# Design review of an antibody Fv against a Corynebacterium HNH domain-containing protein

The site on this target, an HNH domain-containing protein from Corynebacterium, posed a mixed chemical problem. Glutamate and aspartate side chains lay among prolines, a valine and a tryptophan, spread over loops, strands and a short stretch of helix. A binder had to meet charged groups, exposed backbone and nonpolar surface within one footprint. All structures and binding effects described here were computed, and none was measured.

The target sequence, possibly one domain of the protein: MGRRKKMPVEVARVVGDRAAGRCEAMVFPVCTGGAEQLHHRKYRSRGGEHTVTNLVFICKACHDWAHAHPKESAEIGLSVHTWQEPGEVPVAYRGRPAVLDDAGGVTYSIMEG

The starting antibody: VH: QVQLQESGPGLVKPSETLSLTCTVSGFSISIISVHWVRQAPGKGLEWLGVILPLGIIIYNTPFTSRLTISVDTSKNQFSLKLSSVTAADTAVYYCARRDDGGFEHWGQGTLVTVSS VL: EIVLTQSPDFQSVTPKEKVTITCRASQSVGDDLHWYQQKPDQSPKLLIKHSSTLLSGIPSRFSGSGSGTDFTLTINSLEAEDAATYYCQQSYRLIQTFGQGTKLEIK

The two are predicted to dock like this:
Amino acid sequence: MGRRKKMPVEVARVVGDRAAGRCEAMVFPVCTGGAEQLHHRKYRSRGGEHTVTNLVFICKACHDWAHAHPKESAEIGLSVHTWQEPGEVPVAYRGRPAVLDDAGGVTYSIMEG
Amino acid sequence: QVQLQESGPGLVKPSETLSLTCTVSGFSISIISVHWVRQAPGKGLEWLGVILPLGIIIYNTPFTSRLTISVDTSKNQFSLKLSSVTAADTAVYYCARRDDGGFEHWGQGTLVTVSS
Amino acid sequence: EIVLTQSPDFQSVTPKEKVTITCRASQSVGDDLHWYQQKPDQSPKLLIKHSSTLLSGIPSRFSGSGSGTDFTLTINSLEAEDAATYYCQQSYRLIQTFGQGTKLEIK
């Protein structure tokens, strides 16, 4: 079995490359712009794993907002429930609904929401 | 108790549109989606596509011009339409739900035969 | 598109023998590789997820291994009820693909 307690180097690299230094949440109006913290969408306490689909690289302000607003975070996919597959739950990715895959891909809705 | 059940006509004429419904229970389709998979007689499994929440649609490449997948959240139903069918579209059609990477829940499947 | 190629296509096996089925991906899929068993006229049944995680209720004679491009499903002591077709499937990309299947028969 692999180690579940430590962040795999390859996962951190893929997420970092996807973010390219910019906050992946961009929660209006709190966002400060920079990718600063790795945020688990399914929390570790709920069985969330270190996977590319479960992680977003976000600024501290967006991170604090997500924890302070659990209902709104779930509505925009910054938090996900235990029974949800993170790669199948859309996230408001820089203001636009998208799904993530483990390869570092981001797939947007074709139509505006 | 997650349940999925496919329904639709068993026979479709060539060049017409195949139309199927997947009715689900035990979870909300506004939160969790199902995928469509088919299997031609004696052949392997072929993934067709999915509609995820907020209208994010992913189709397998060969089907992008013929396949339409939709959802009616008020009815807990997913729908599949495949246009311009031929004998090659004869298959058992499944809906399936993903749990943590794998498809753990499957419908029983419905056979659709394309024949004159 | 990620193509999954299984080997062998068919195998006739004596009960109690060890069976090995391989799945090769055309590009790395990390550990996002899952194994299914399908018996005639039944829906596929998930056996193993994420290369090596055995689902609850699946006999311990089944195991999986591998990462990246090369994966193996092993049945350590074949039982008669294990006669079925086996598929691998990747979830690394949003477009899912299955291997072509491996049919196991009892001699």
């Amino acid at each position: 079995m692999g180690r579940r307690k430590k962040m795999p180097v390859e996962v951190a690299r893929v997420v970092g490359d996807r973010a390219a230094g910019r906050c992946e949440a961009m929660v209006f109006p709190v966002c400060t712009g920079g990718a600063e913290q790795l945020h688990h969408r399914k929390y570790r306490s709920r069985g969330g794993e270190h996977t590319v689909t479960n992680l977003v690289f976000i600024c501290k302000a967006c991170h604090d907002w997500a924890h302070a607003h659990p209902k709104e975070s779930a509505e925009i996919g910054l938090s996900v429930h235990t029974w949800q597959e993170p790669g199948e739950v859309p996230v408001a990715y820089r203001g636009r609904p998208a799904v993530l895959d483990d390869a570092g891909g981001v797939t947007y809705s074709i139509m505006e929401g | 108790q997650v349940q999925l059940q496919e329904s639709g006509p068993g026979l479709v004429k060539p060049s017409e549109t195949l139309s199927l419904t997947c009715t689900v229970s035990g979870f909300s389709i506004s939160i969790i989606s199902v995928h469509w998979v088919r299997q031609a007689p004696g052949k392997g499994l072929e993934w067709l596509g999915v509609i995820l929440p907020l209208g994010i649609i992913i189709y397998n490449t060969p089907f992008t011009s013929r396949l339409t997948i939709s959802v009616d959240t008020s009815k807990n139903q997913f729908s599949l339409k495949l246009s311009s069918v031929t004998a090659a579209d004869t298959a058992v059609y499944y809906c399936a739900r993903r749990d943590d990477g794998g498809f753990e829940h499957w419908g029983q499947g419905t056979l659709v035969t394309v024949s004159s | 598109e990620i193509v999954l190629t299984q080997s062998p296509d068919f195998q006739s096996v004596t009960p109690k023998e060890k069976v090995t089925i391989t799945c090769r991906a055309s590009q790395s899929v990390g550990d996002d590789l899952h194994w299914y068993q399908q018996k005639p006229d039944q829906s596929p049944k998930l056996l193993i997820k994420h290369s090596s995680t055995l689902l609850s209720g699946i006999p311990s004679r089944f195991s999986g291994s591998g990462s990246g491009t090369d994966f193996t499903l092993t049945i350590n002591s074949l039982e008669a009820e294990d006669a079925a077709t086996y598929y691998c499937q990747q979830s690394y990309r949003l477009i899912q693909t299955f291997g072509q299947g491996t049919k196991l028969e009892i001699k």

Numbering is sequential along each chain and follows no antibody convention. Binder residues are marked VH or VL, and unmarked residues belong to the target. Each trial was made on the template, the best design up to that point, and compared with it.

1. VH isoleucine 56 was mutated to phenylalanine. The isoleucine, in CDR-H2, had rested against target residues Pro90, Ala98, Val99 and Ser109. The computed verdict was improved binding, and the variant became the template. The phenylalanine kept those partners and also reached Pro97 and Tyr108, while VH Leu54 gave up Pro97 and VH Asp99 came close to Glu85. The broad ring probably covered this largely nonpolar strand surface more fully than the branched side chain had.

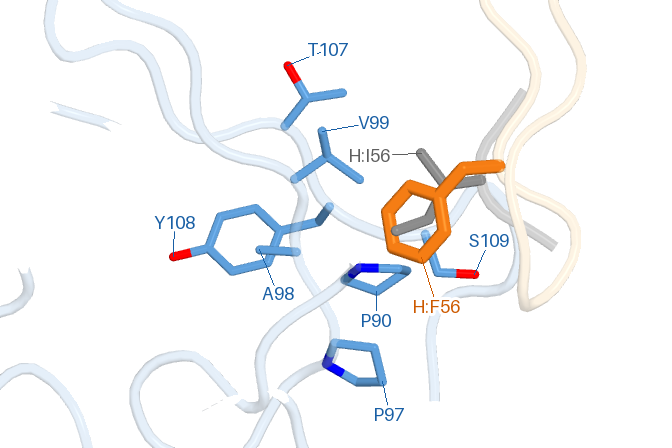
VH isoleucine 56 (gray) to phenylalanine (orange), with target residues including Pro90, Pro97, Val99 and Tyr108 in blue. Only one of the repeated predictions is pictured each time, with dashes for its possible hydrogen bonds; the text goes by what most predictions agree on, which may be fewer bonds.

2. Two neighbors in CDR-H2 changed together, VH leucine 54 to tyrosine and VH glycine 55 to tyrosine. The leucine had touched Pro90, and the glycine had no steady partner. Given these mutations, the variant was expected to fall short of the template in binding. VH Tyr54 lay against Glu75 instead, VH Tyr55 only grazed Ser109 and Met111, and contacts from VH Pro53 to Pro90 and VH Arg98 to Glu85 disappeared. The added bulk, or the loss of a flexible glycine, may have lifted the loop off Pro90.

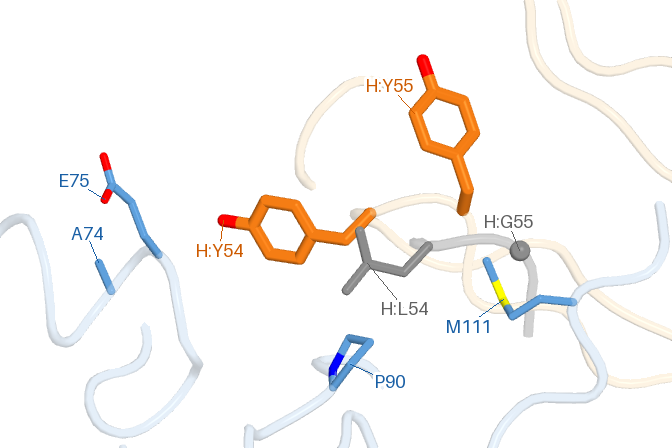
VH leucine 54 to tyrosine and glycine 55 to tyrosine, with target Glu75, Pro90 and Met111.

3. This trial combined VH isoleucine 31 to glutamate in CDR-H1 with VH aspartate 100 to serine in CDR-H3. The isoleucine had leaned on Gln84, and the aspartate had made a backbone hydrogen bond to Glu85 despite their like charges. Our calculations indicated that the pair favored complex formation, and both were carried forward. VH Glu31 packed against Trp83, hydrogen-bonded to it and made a backbone hydrogen bond to Gln84. VH Ser100 kept the bond to Glu85 without the charge. New polar contacts, relief of repulsion or both could explain the gain.

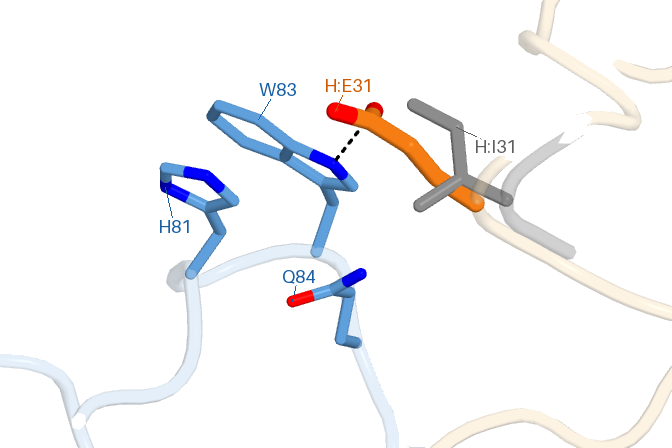
VH isoleucine 31 to glutamate, with target His81, Trp83 and Gln84.

4. VH proline 53 to serine was paired with VL leucine 94 to isoleucine. The proline, in CDR-H2, had sat on Pro90, and the leucine, in CDR-L3, on Asp101 and Thr107. Modelled in complex with the target, the variant seemed a weaker binder. The serine scarcely reached Pro90, the isoleucine moved to Val99, and VH Arg98 and VH Gly101 lost their contacts with Glu85. Giving up a rigid, nonpolar ring was a plausible cost, although this trial alone could not separate the mutations.

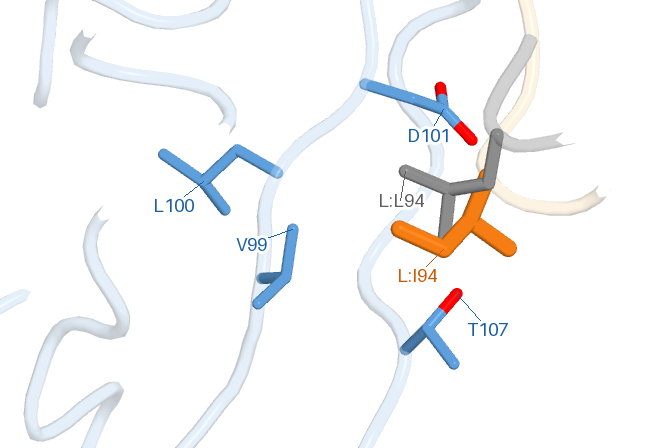
VL leucine 94 to isoleucine, with target Val99, Asp101 and Thr107.

5. The mutations were VH leucine 52 to alanine and VH serine 100 back to aspartate. The leucine, in CDR-H2, had spanned Glu88 and Val99, and the serine had held the backbone bond to Glu85. The variant's predicted grip was far looser than before. The alanine touched only Pro90, which VH Leu54 left, and VH residues 98, 100 and 101 lost their hold on Glu85. New hydrogen bonds from VH Ser33 to Glu88 and VH Ile57 to Ser109 did not compensate. Lost packing and restored repulsion may both have shifted the interface.

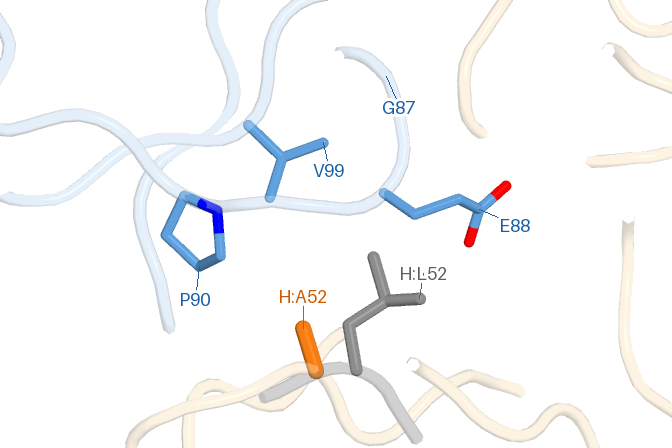
VH leucine 52 to alanine, with target Glu88, Pro90 and Val99.

6. VL leucine 94 to isoleucine was then tried alone, replacing the side chain that lay on Asp101 and Thr107. The predicted verdict was essentially unchanged binding, and the template kept its leucine. The isoleucine retained Thr107 and exchanged Asp101 for Val99, apparently an even trade. This made the VH proline mutation the likelier cause of the loss in trial 4.

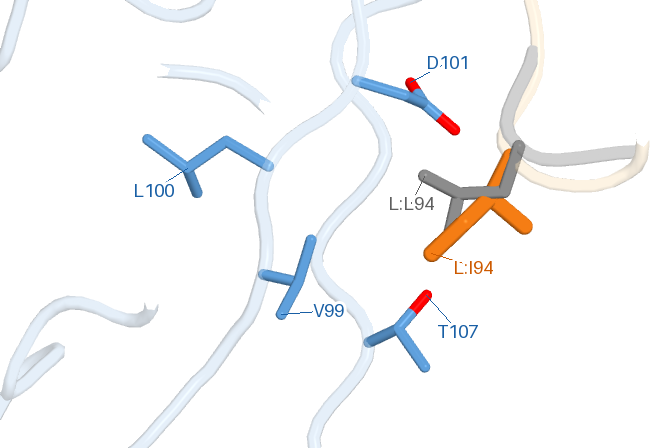
VL leucine 94 to isoleucine, with target Val99, Leu100, Asp101 and Thr107.

7. VH proline 53 to isoleucine came with VL aspartate 32 to asparagine. The proline had contacted Pro90, and the aspartate, in CDR-L1, had pressed against the similarly charged Asp102. With both changes, the variant was expected to bind less well than the template. The isoleucine touched Val89 as well as Pro90, and the asparagine stayed on Asp102 without the charge conflict. These contacts did not explain the loss, though the proline may have helped to shape its loop.

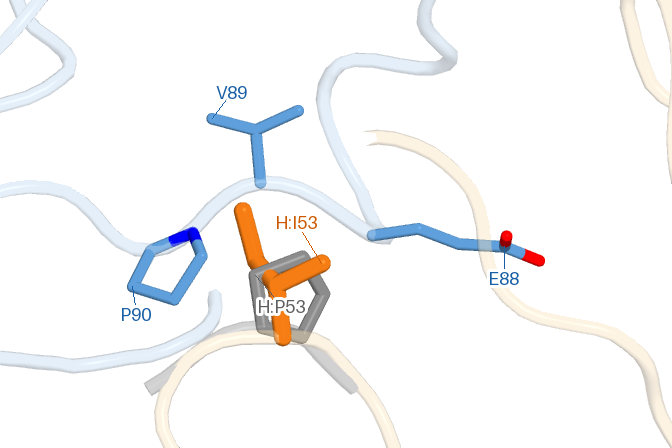
VH proline 53 to isoleucine, with target Glu88, Val89 and Pro90.

8. VH serine 33 to lysine was combined with VH serine 100 to histidine. The first serine, in CDR-H1, had just brushed Glu88, and the second had made the backbone bond to Glu85. Our calculations indicated that the pair was roughly neutral toward complex formation, so neither was kept. The lysine likewise only brushed Glu88 and formed no salt bridge. The histidine preserved the backbone bond, which presumably required no particular side chain, while VH Glu31 lost its bond to Gln84.

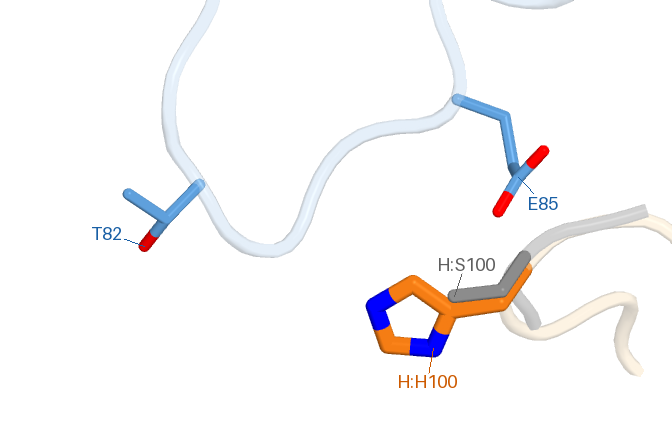
VH serine 100 to histidine, with target Thr82 and Glu85.

9. VL tyrosine 92 was mutated to histidine. The tyrosine, in CDR-L3, had covered Asp102 and Ala103 and shared a main-chain hydrogen bond with Asp102. In the modelled complex, the variant seemed no different as a binder, and the template stood. The histidine bonded main chain to main chain with both residues but packed only against Ala103. The added bonding may have offset the lost packing.

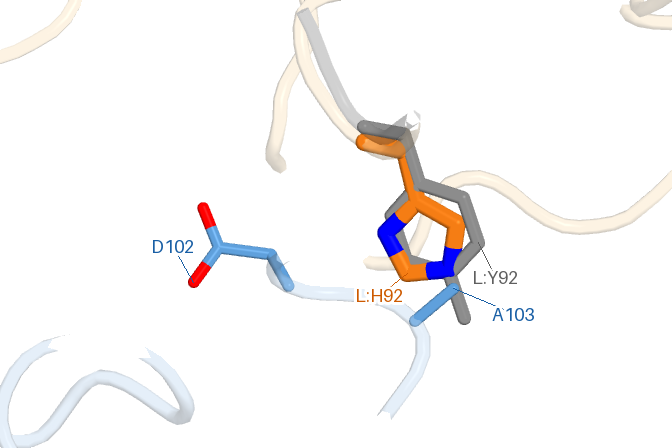
VL tyrosine 92 to histidine, with target Asp102 and Ala103.

10. This trial joined VH histidine 35 to isoleucine with VH phenylalanine 56 to tyrosine. The histidine, in CDR-H1, had hydrogen-bonded to Glu88, and the phenylalanine had covered the patch around Pro90, Val99 and Tyr108. The computed grip was much looser than before, and no reliable bound arrangement emerged. Isoleucine could not have supplied the histidine's hydrogen bond, and a hydroxyl might have fitted the patch poorly, but neither effect was isolated.

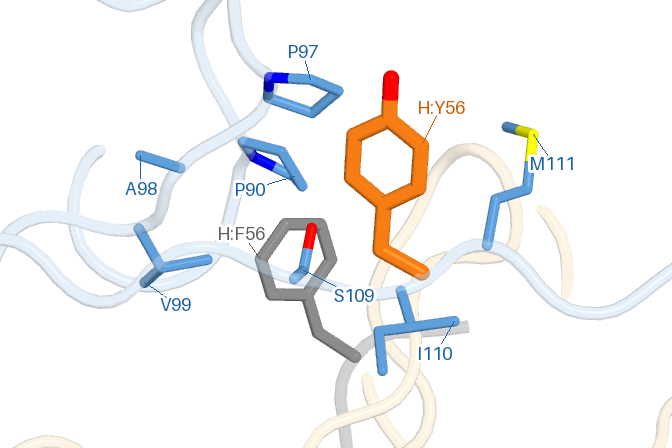
VH phenylalanine 56 to tyrosine, with target Pro90, Pro97, Val99 and Ser109.

11. VH leucine 52 to threonine accompanied VL tyrosine 92 to arginine. The leucine had lain across Glu88 and Val99, and the tyrosine against Asp102 and Ala103. The computed verdict was sharply reduced binding. The complex was too uncertain for contacts to be read. As in trial 5, shortening VH Leu52 may have removed important packing, although the arginine could also have been responsible.

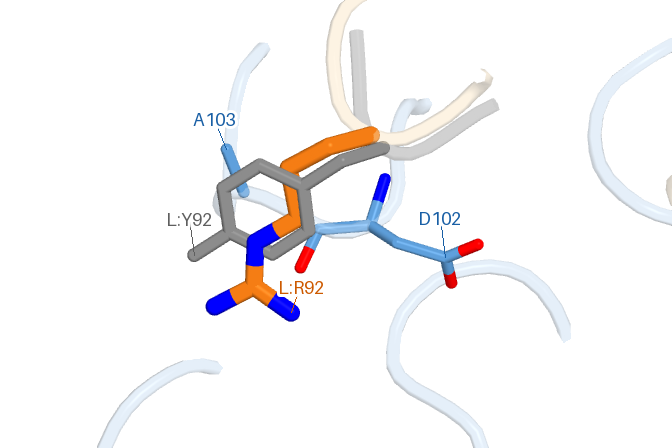
VL tyrosine 92 to arginine, with target Asp102 and Ala103.

12. Four mutations were made: VH isoleucine 32 to tryptophan, VH leucine 54 to proline, VH glycine 101 to proline and VL arginine 93 to histidine. The original residues had contacted Trp83, Pro90, Glu85 and Ala103, respectively, the glycine through a backbone hydrogen bond. Given this set, the variant was expected to fall far short of the template in binding. It could not be placed on the target with confidence. The prolines may have distorted their loops, or the tryptophan may have crowded Trp83.

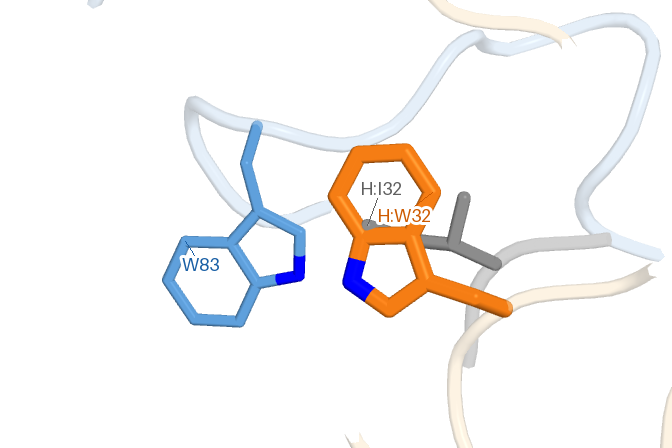
VH isoleucine 32 to tryptophan, with target Trp83.

13. VH isoleucine 32 to valine was paired with VH leucine 54 to tyrosine. The isoleucine had packed against Trp83 and the leucine against Pro90. Our calculations indicated that the pair disfavored complex formation. The shorter valine hardly reached Trp83, although the tyrosine stayed on Pro90 and VH Arg97 gained a hydrogen bond to the Trp83 backbone. Thinner packing on the tryptophan was a plausible cause, but VH Tyr54, also present in trial 2, remained suspect.

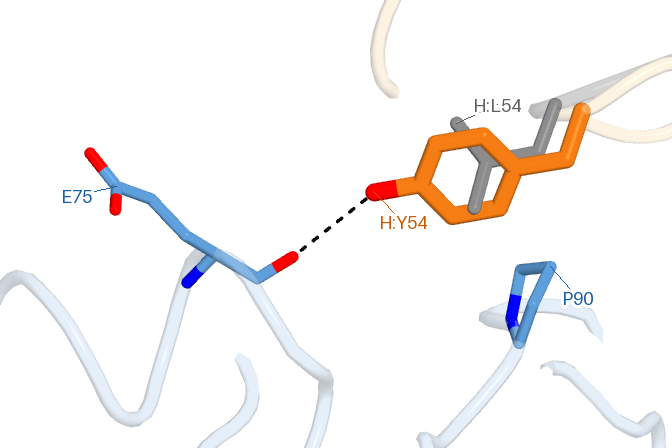
VH leucine 54 to tyrosine, with target Glu75 and Pro90.

14. The mutations were VH aspartate 99 to glutamate, VL aspartate 31 to threonine, VL aspartate 32 to asparagine and VL tyrosine 92 to histidine. VH Asp99 had sat near Glu85, VL Asp31 had no steady partner, VL Asp32 had met Asp102, and VL Tyr92 had engaged Asp102 and Ala103. Modelled with the target, the variant seemed a stronger binder, and it became the template. VH Glu99 only skimmed Glu85, VL Thr31 made no lasting contact, VL Asn32 stayed on Asp102, and VL His92 bonded as in trial 9. VH Arg97 also hydrogen-bonded to the Trp83 backbone. Less repulsion near Glu85 and Asp102 was a likely reason, though no single mutation could be credited.

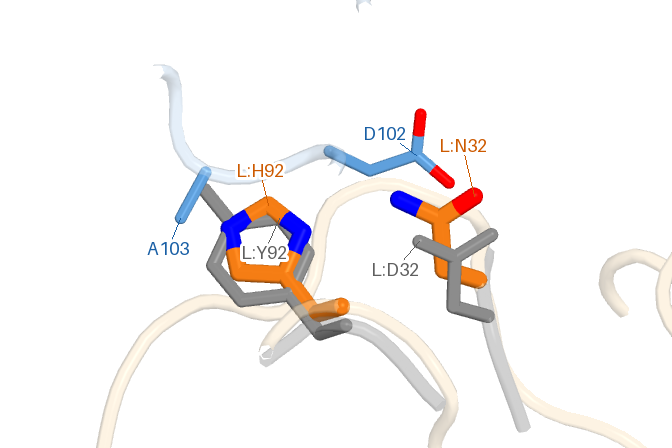
VL tyrosine 92 to histidine and aspartate 32 to asparagine, with target Asp102 and Ala103.

15. VH serine 33, which had lightly touched Glu88, was mutated to aspartate. The variant's predicted grip was far looser than before, and its position on the target was unresolved. A carboxylate here probably repelled Glu88 and disturbed its pairing with VH His35 and VH Arg98. The tolerance of lysine in trial 8 suggested that charge mattered more than size.

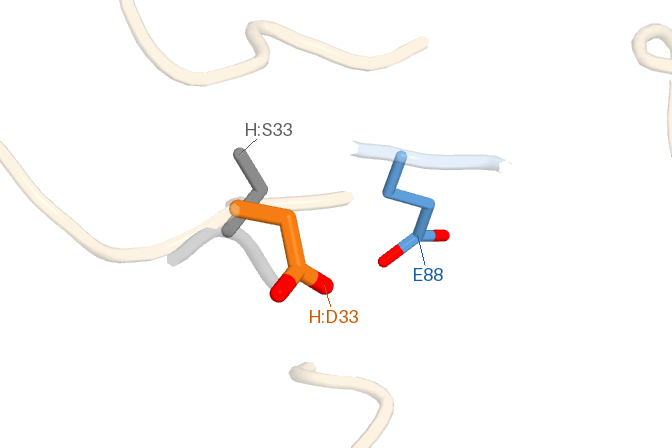
VH serine 33 to aspartate, with target Glu88.

16. This trial combined VH leucine 52 to alanine, VH isoleucine 57 to threonine, VH serine 100 to aspartate and VL histidine 92 to phenylalanine. The leucine had contacted Glu88 and Val99, the isoleucine nothing consistently, the serine Glu85, and the histidine Asp102 and Ala103. The predicted verdict was greatly reduced binding, with no dependable model of the complex. The set included both mutations from trial 5, which may have been enough to cause the loss.

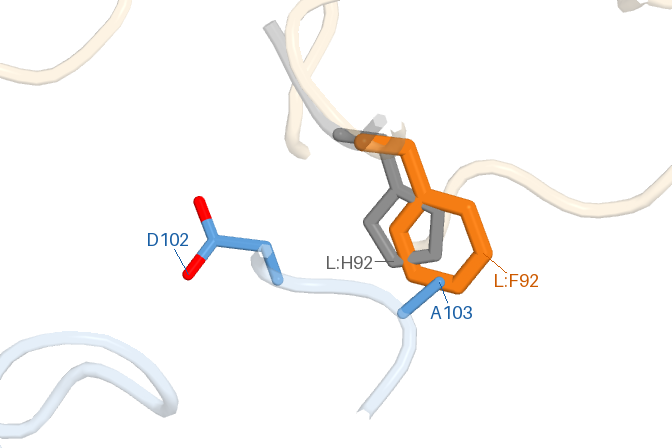
VL histidine 92 to phenylalanine, with target Asp102 and Ala103.

17. VH serine 28 to aspartate came with VL leucine 94 to isoleucine. The serine, in CDR-H1, had made no stable contact, and the leucine had rested on Asp101 and Thr107. Given the pair, the variant was expected to trail the template in binding. The isoleucine touched Val99 and Thr107 and made a backbone hydrogen bond to Asp101, while VH Arg97 lost its bond to Trp83. Because the isoleucine had been neutral on an earlier template, suspicion fell on the extra negative charge brought toward an acidic site.

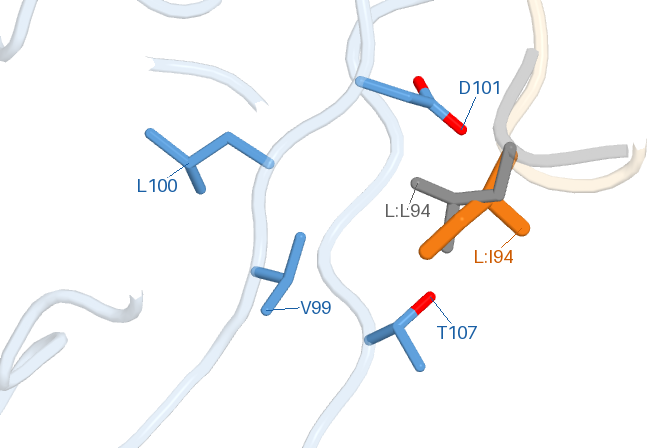
VL leucine 94 to isoleucine, shown beside target Val99, Asp101 and Thr107.

18. VL histidine 92 to phenylalanine was tested alone. The histidine had packed against Ala103 and shared main-chain hydrogen bonds with Asp102 and Ala103. Our calculations indicated that the mutation disfavored complex formation. The phenylalanine kept those contacts and added packing on Asp102, to which VL Asn32 gained a hydrogen bond, so the contacts did not account for the result. A wholly nonpolar ring may have suited this acidic loop less than histidine or tyrosine did.

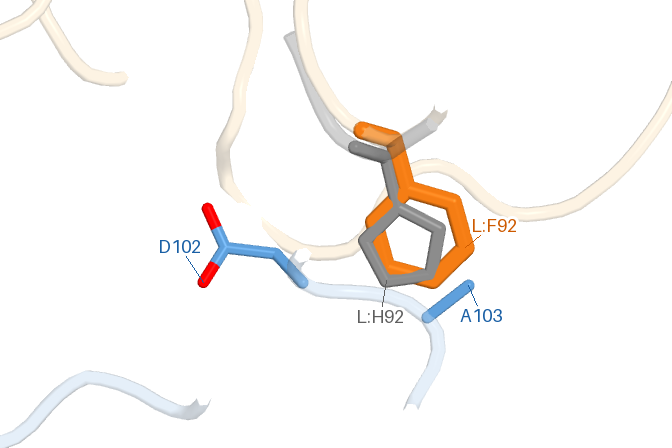
VL histidine 92 to phenylalanine, shown beside target Asp102 and Ala103.

The best design came from trial 14 and accumulated the mutations of trials 1, 3 and 14. It differed from the start in having VH Glu31, VH Phe56, VH Glu99, VH Ser100, VL Thr31, VL Asn32 and VL His92. It was predicted to bind far better than the starting antibody, with a confidently modelled interface.

Its sequence: VH: QVQLQESGPGLVKPSETLSLTCTVSGFSISEISVHWVRQAPGKGLEWLGVILPLGFIIYNTPFTSRLTISVDTSKNQFSLKLSSVTAADTAVYYCARRESGGFEHWGQGTLVTVSS VL: EIVLTQSPDFQSVTPKEKVTITCRASQSVGTNLHWYQQKPDQSPKLLIKHSSTLLSGIPSRFSGSGSGTDFTLTINSLEAEDAATYYCQQSHRLIQTFGQGTKLEIK

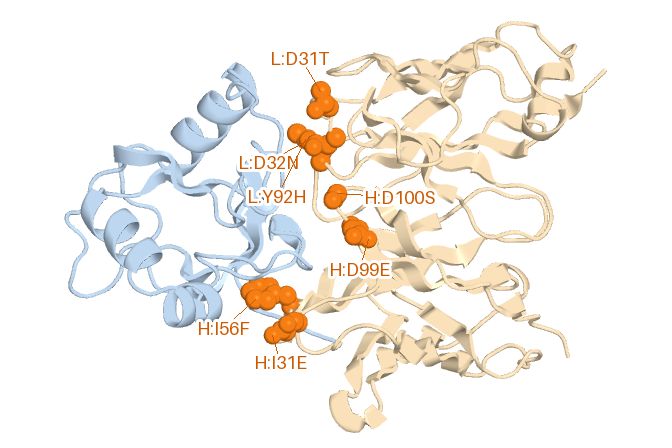
The whole final complex, with the target in pale blue, the binder in pale orange and the side chains that differ from the start as orange spheres.

The predictions favored nonpolar cover from CDR-H2 over the surface around Pro90 and Val99, with phenylalanine at VH 56 supported by VH Leu52, VH Pro53 and VH Leu54. Every variant that altered those three supporting residues was predicted to bind less well, although none was changed alone. Glu88 was held by a hydrogen bond from VH His35 and a salt bridge from VH Arg98. Trp83 was met by polar VH Glu31, nonpolar VH Ile32 and VH Arg97, while Glu85 took backbone bonds from uncharged VH Ser100 and VH Gly101. Around Asp102, the favored arrangement was a neutral amide at VL 32, a ring with a polar group at VL 92 and an aliphatic side chain at VL 94.

The predictions argued most clearly against aspartate at VH 33 and phenylalanine at VL 92. Combined mutations also cautioned against aspartate at VH 28 or VH 100, shorter side chains at VH 32 or VH 52, loss of VH His35 and new prolines in the contact loops. An acidic side chain appeared acceptable where it had a hydrogen-bonding partner, as at VH 31, but was best kept from directly facing the target's own carboxylates.